# Mutating a minibinder against a bacterial GIY-YIG nuclease family protein

The target is a bacterial GIY-YIG nuclease family protein, possibly a single domain of it.

Target sequence: MFYVYIIKSEVSDEIYTGYTADLQKRLKDHNYGKSRHSNKFRPWKLIMYCAFENKEKAREFERYLKTGSGIAFARKHLL

Starting binder: MEIKLELIDEILGLPLYKVTEFPSGEFALVPVPKLNSKDGKPRYVLVFRENDKWKGVELTEEEVEEMAQ

The two are predicted to dock like this:
Amino acid sequence: MFYVYIIKSEVSDEIYTGYTADLQKRLKDHNYGKSRHSNKFRPWKLIMYCAFENKEKAREFERYLKTGSGIAFARKHLL
Amino acid sequence: MEIKLELIDEILGLPLYKVTEFPSGEFALVPVPKLNSKDGKPRYVLVFRENDKWKGVELTEEEVEEMAQ
């Protein structure tokens, strides 16, 4: 299974859309990983995830959610 | 009902459903829980692509359970 997910900072208005094959590990990396950039926005809260059997469809949906139309779609249905 | 779901896994304490029958569109996606609903209950969004456009339908937990029978 391949996952597209949206997380939101609990301390700001920052939202991040991502893609992963391992959702639990990826969420740990966002909240506990060594990335310097992510420390500003921790903790992150999972808002939604969407699972696909097809990797190409998952990546297509992730790319869509990062466009202007996709942001509007997410605000209407997912957020 | 024309939509059918199958419970296939549990991720982060939440059920994961597979869409096994879908009446229209070029494909159907697995419904996803909407974790931050105002009434504190999980909600699901069936996401699919129809005529080259992404579409979403919000489903209640009760509706999802009915489709999974």

Every structure and binding effect described here is a computational prediction, with no experimental measurement behind it.

## V47->I

Problem: What does one extra carbon do at this position in the binder's fourth strand?

Solution: The modelled interface is essentially unchanged, and the starting design remains the current lead. Valine rests against target F61 and F73, while isoleucine keeps only F61. Both are branched and hydrophobic, which may explain why the exchange is tolerated.

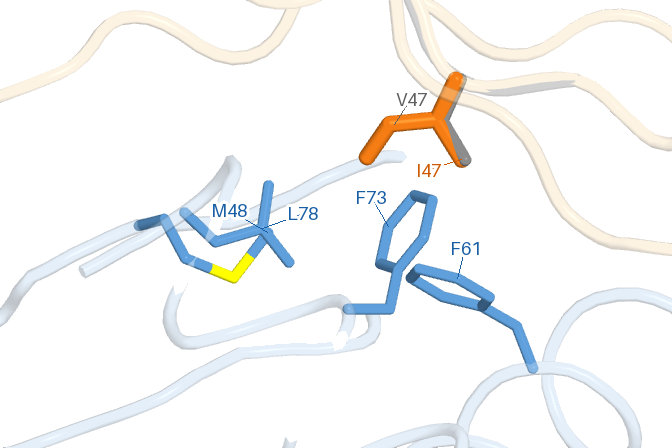
V47->I near target M48, F61, F73 and L78, with the old side chain gray, the new one orange and target residues blue. Only one of the repeated predictions is pictured each time, with dashes for its possible hydrogen bonds; the description keeps to bonds found in a majority of the models.

## L12->E, F27->P and G56->A

Problem: Two binder loops change, and the fifth strand gains a methyl group. How does this variant fare?

Solution: The modelled interface improves, and all three mutations enter the current lead. Binder A56 settles against target F73 and H77, which glycine only grazed. E12 keeps leucine's contact with target L27 and adds L46, while P27 gives up phenylalanine's contact with target K57.

The pose also shifts: binder A28 replaces L29 against target F52, and binder E26 hydrogen-bonds to target N54. Better filling at position 56 is plausible, but no single mutation can take the credit.

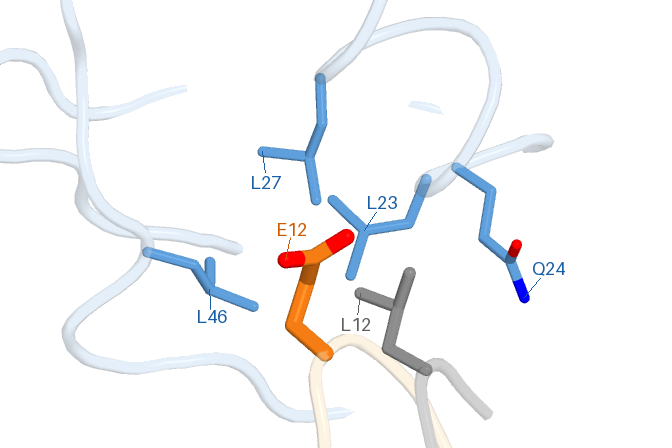
L12->E with target L23, Q24, L27 and L46.

## P33->D

Problem: What follows when the proline just beyond the binder's third strand becomes an acid?

Solution: This variant is favored by the calculation and becomes the current lead. Proline merely brushed target I47. Aspartate lies against it, forms a backbone-to-backbone hydrogen bond with it and makes a salt bridge to target K45. It supplies both a negative charge and the backbone NH that proline lacks, which probably outweighs a few contacts lost around binder positions 11 to 15.

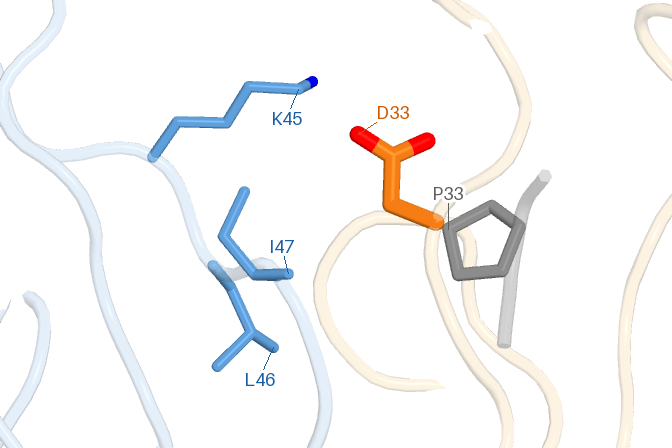
P33->D with target K45, L46 and I47.

## E10->L, R43->A and V45->S

Problem: The binder's first strand gains a leucine, and two fourth-strand side chains shrink. What is the effect?

Solution: The modelled interface deteriorates, so the current lead stays. Binder R43 hydrogen-bonds to the backbone of target H77 and L79, whereas alanine makes no lasting contact. S45 finds a hydrogen bond to the H77 backbone but surrenders valine's packing against target H77 and L78. Position 10 contributes little either way. A weaker hold on the target's C-terminal end is the likely cost, though the mutations are not separated.

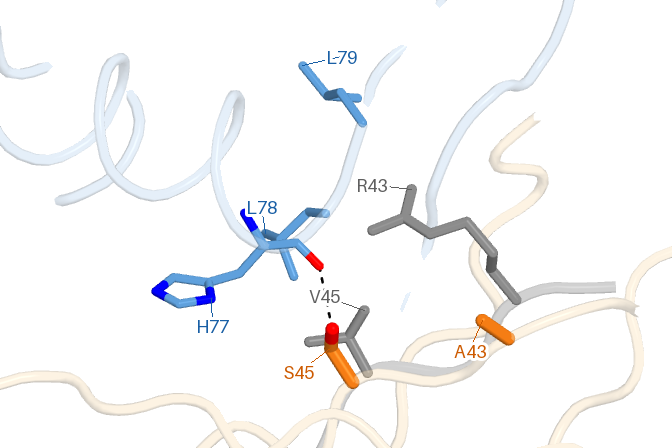
V45->S and R43->A with target H77, L78 and L79.

## V30->L, P31->I and V47->I

Problem: Do larger hydrophobic side chains suit the binder's third and fourth strands?

Solution: The calculation strongly disfavors the combination, and it is dropped. Binder V30 nestles among target M48, C50 and L78, but leucine holds none of them. I31 extends proline's contact with target Y49 to M48 and C50, and I47 trades target F73 for L78. Since V47->I alone was neutral in the starting design, suspicion falls on the third strand, particularly the lost packing at position 30.

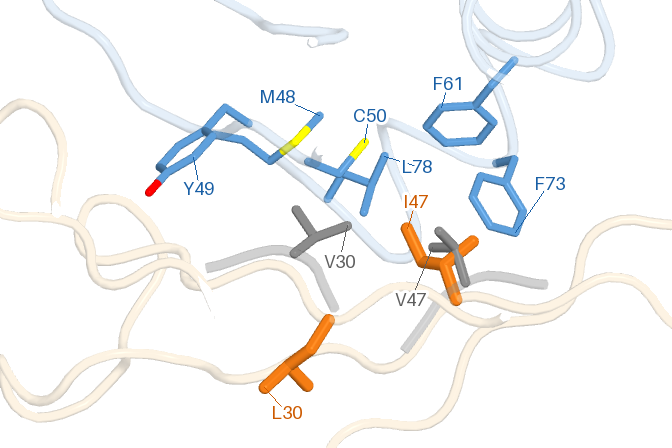
V47->I and V30->L with target M48, Y49, C50, F61, F73 and L78.

## L16->I

Problem: Can an isomer stand in for leucine in the binder's second strand?

Solution: The modelled interface deteriorates sharply, leaving the current lead in place. Binder L16 touches target Y49 and A51 and makes a backbone hydrogen bond to Y49. Isoleucine touches Y3 and Y49 instead, losing both A51 and the bond. Branching closer to the backbone seems to change the fit, even though size and hydrophobicity are alike.

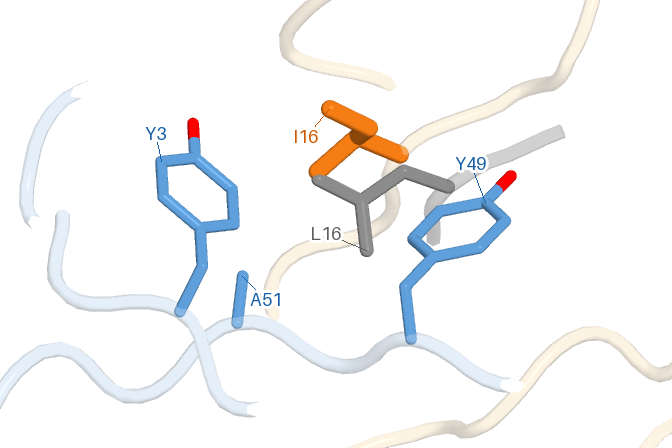
L16->I with target Y3, Y49 and A51.

## L14->M, R43->K and V45->L

Problem: What do three conservative mutations in the binder's second and fourth strands add up to?

Solution: Together they are heavily disfavored by the calculation, and none is kept. Binder M14 preserves leucine's contacts with target L46 and Y49, and L45 still meets target H77 and L78. K43 retains the hydrogen bond to the target backbone at H77 but not at L79, while binder W54 loses target F73. These modest changes do not fully explain so large a decline.

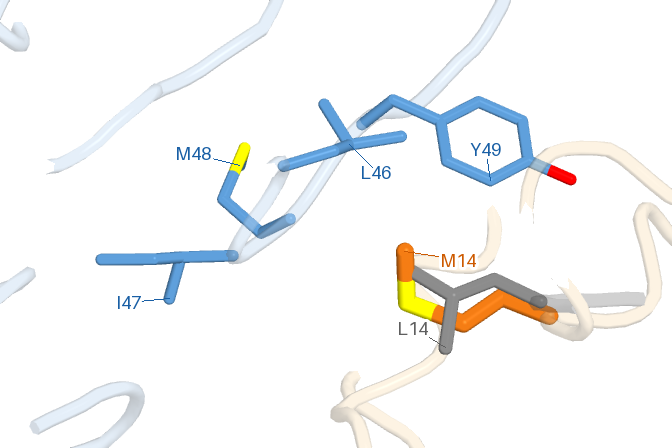
L14->M with target L46, I47, M48 and Y49.

## K18->D

Problem: What happens when a charge in the binder's second strand is reversed?

Solution: The variant is strongly disfavored by the calculation and set aside. In the current lead, binder K18 lies along target E53 and forms a salt bridge with it. With aspartate, the binder cannot be placed reliably, so its new contacts are unknown. Replacing an attraction with a likely repulsion between two acids is a reasonable explanation.

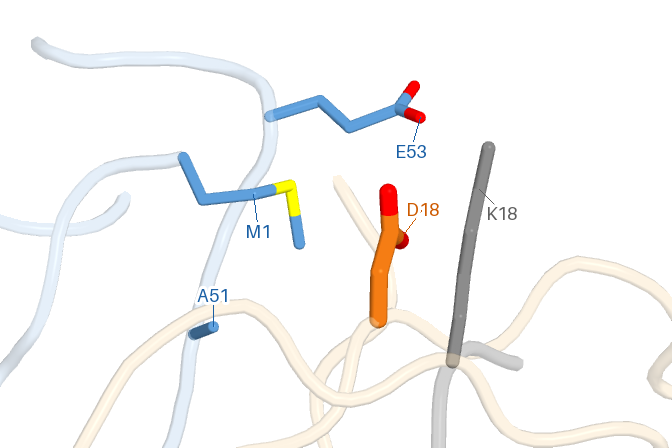
K18->D with target M1, A51 and E53, the variant laid onto the earlier design's pose.

## D33->Y

Problem: How does an aromatic ring compare with the acid in this binder loop?

Solution: The modelled interface deteriorates, and aspartate stays. Tyrosine gives up the salt bridge to target K45 and the backbone pairing with target I47. It lies against target M48 and L78, both of which binder V30 loses. The ring thus appears to take over an already occupied patch while sacrificing two polar links.

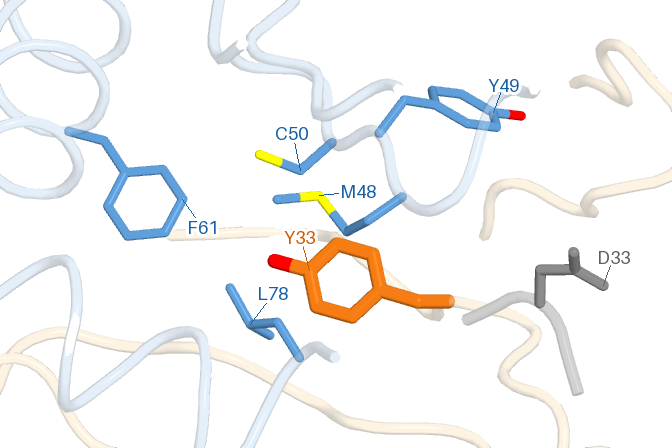
D33->Y with target M48, Y49, C50, F61 and L78, the old binder laid onto the new pose.

## L14->N

Problem: Will a polar side chain of similar size serve in the binder's second strand?

Solution: A large deterioration of the modelled interface follows, so leucine is retained. Binder L14 sits against target L46 and Y49, with a backbone hydrogen bond to Y49. Asparagine scarcely reaches Y49, and binder L16 loses its own bond to that residue. An amide probably suits this nonpolar surface poorly, loosening the neighboring backbone too.

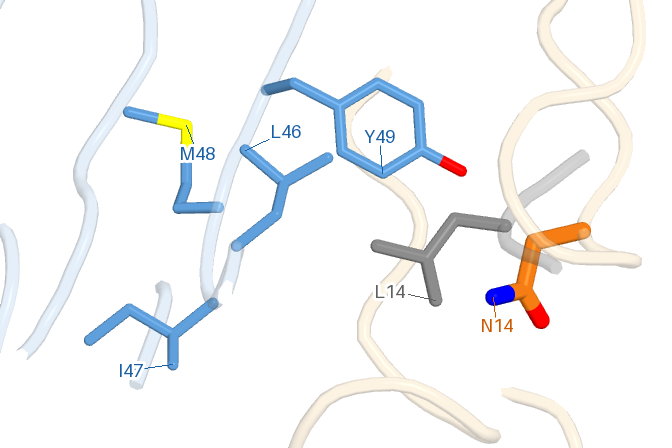
L14->N with target L46, I47, M48 and Y49.

## V30->F

Problem: What does a phenyl ring do in the binder's third strand?

Solution: It is disfavored by the calculation, and the current lead is unchanged. Phenylalanine abandons valine's contacts with target M48, C50 and L78 and only skims target A51. Binder A28 also loses target C50. Leucine lost the same three contacts at position 30, suggesting a site best filled by a compact side chain.

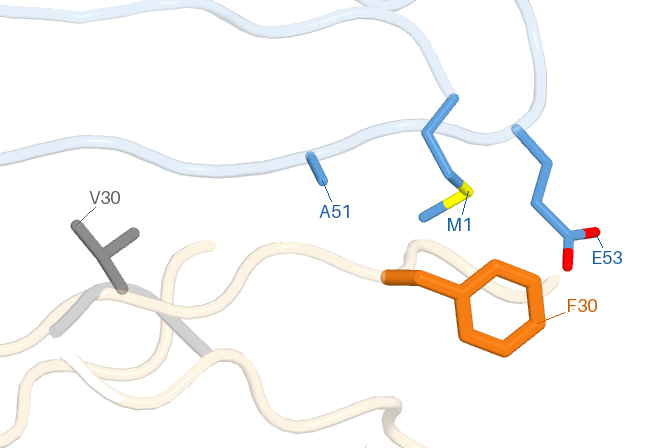
V30->F with target M1, A51 and E53, the old binder laid onto the new pose.

## D9->P, I11->F and A56->M

Problem: The binder's first strand takes a proline and a ring, while its fifth takes a longer side chain. What results?

Solution: The modelled interface deteriorates greatly, and the variant is discarded. Binder F11 keeps target L23 and Q24 but swaps Y49 for Y3. P9 loses a faint contact with target Y3, and M56 meets target F73 and H77 as alanine does. Nearby, binder V45 loses H77, and L16 loses its hydrogen bond to target Y49. Crowding or a proline-distorted strand could each be responsible.

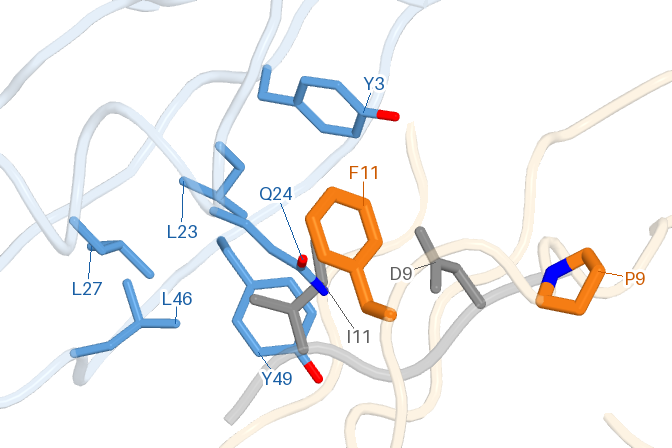
I11->F and D9->P with target Y3, L23, Q24, L27, L46 and Y49.

## L14->M, P15->V and A56->L

Problem: How do two second-strand mutations combine with a leucine in the binder's fifth strand?

Solution: The calculation disfavors them by a wide margin, so the current lead holds. Binder M14 keeps leucine's contacts and adds target I47, while V15, like proline, hardly meets target Y49. L56 still touches target F73 and H77, but binder W54 loses F73 and V45 loses H77. As with methionine, bulk at position 56 may push its neighbors away, although neither mutation is tested alone.

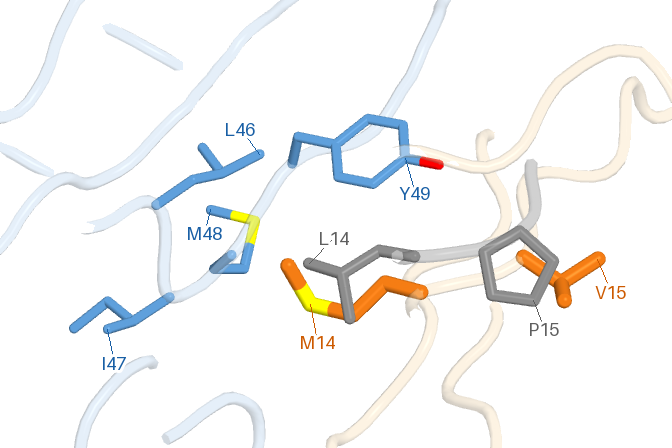
L14->M and P15->V with target L46, I47, M48 and Y49.

## L16->S

Problem: Is a small polar side chain enough at this position in the binder's second strand?

Solution: The modelled interface deteriorates severely, and the mutation is not kept. Serine preserves leucine's contact and backbone hydrogen bond with target Y49 but does not reach target A51. Isoleucine also lost A51, so leucine's reach toward it probably matters, and the hydrogen bond alone is insufficient.

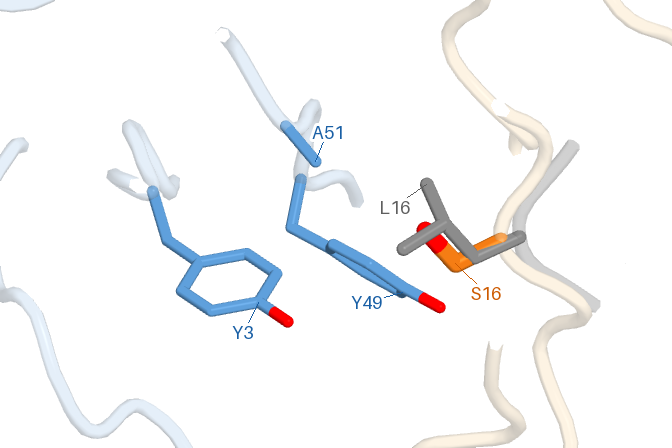
L16->S with target Y3, Y49 and A51.

## P31->V

Problem: What happens when valine alone replaces the proline in the binder's third strand?

Solution: The modelled interface improves, making this variant the current lead. Both residues touch target Y49, but valine adds a backbone-to-backbone hydrogen bond with it. Binder I11 also gains a backbone bond to Y49, while L16 loses its bond and gains contact with target C50.

A free NH and valine's preference for strands probably help pairing with the target's strand. Isoleucine also has an NH but showed no such bond here, perhaps because it came with V30->L.

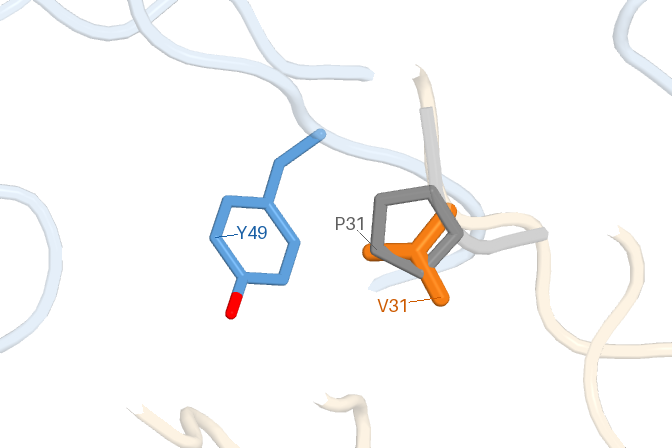
P31->V with target Y49.

## L14->M, S24->P and V32->I

Problem: What comes of a new binder loop proline plus two hydrophobic exchanges in the second and third strands?

Solution: This variant is strongly disfavored by the calculation and goes no further. Binder M14 keeps its backbone hydrogen bond to target Y49 but loses its packing against L46 and Y49. I32 holds target L78 but not M48, whereas valine holds both. Position 24 stays clear of the target with either residue. Thinner packing along the target's strand may explain the result, without singling out one mutation.

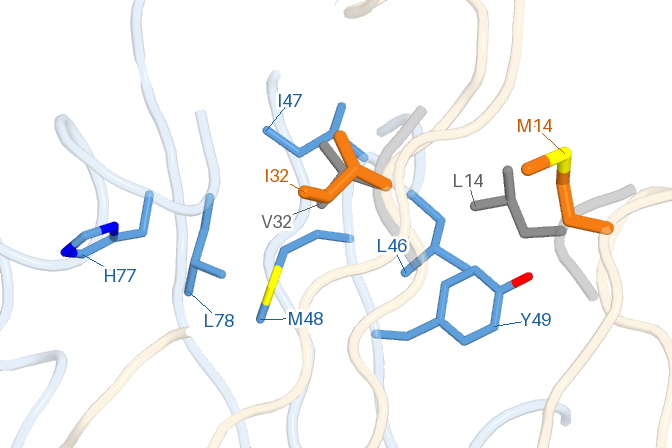
V32->I and L14->M with target L46, I47, M48, Y49, H77 and L78.

## L7->K, V31->P and V32->I

Problem: Proline returns to the binder's third strand beside an isoleucine, and the first strand gains a lysine. How does this compare?

Solution: The modelled interface deteriorates, and the current lead is retained. Binder P31 still touches target Y49 but loses the backbone pairing, and D33 loses its pairing with target I47. I32 again misses target M48, while position 7 makes no stable contact before or after. The reversal of P31->V probably contributes, since that mutation was favored on its own.

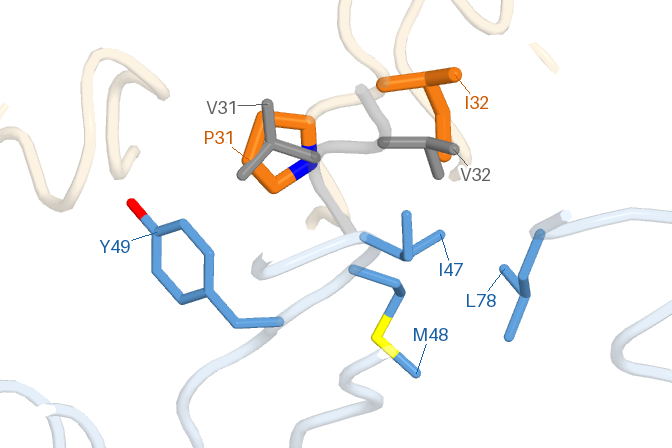
V31->P and V32->I with target I47, M48, Y49 and L78.

## What this target wants from a binder

The best design carries L12->E, F27->P, P31->V, P33->D and G56->A. It is greatly favored over the start by the calculation, and its interface is predicted with confidence.

Final binder: MEIKLELIDEIEGLPLYKVTEFPSGEPALVVVDKLNSKDGKPRYVLVFRENDKWKAVELTEEEVEEMAQ

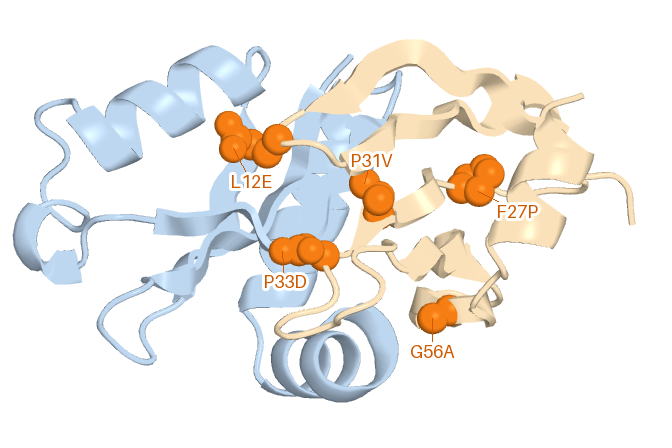
The final complex, with the target pale blue, the binder pale orange and side chains that differ from the start as orange spheres.

The predictions favor backbone pairing with the target's strand at I47 and Y49, through valine at binder position 31 and aspartate at 33. Around that pairing, they favor closely fitted hydrophobic residues: binder L14 against target L46 and Y49, L16 reaching target A51, and compact V30 and V32 against target M48 and L78. Two charge pairs flank this region, binder D33 with target K45 and binder K18 with target E53.

Against the target's helices, the preferred model uses binder I11 at target L23 and Q24, and binder V45, V47, W54 and A56 across target F61, Y64, F73, H77 and L78. Binder R43 bonds to the target backbone at H77, and R49 pairs with target E60. These roles are less certain, as they rest on modelled contacts more than on isolated mutations.

The calculations argue against proline at binder positions 31 and 33, aromatic rings at 30 and 33, an acid at 18, polar replacements at 14 and 16, and isoleucine at 16. More tentatively, they discourage extra bulk at 32 and 56.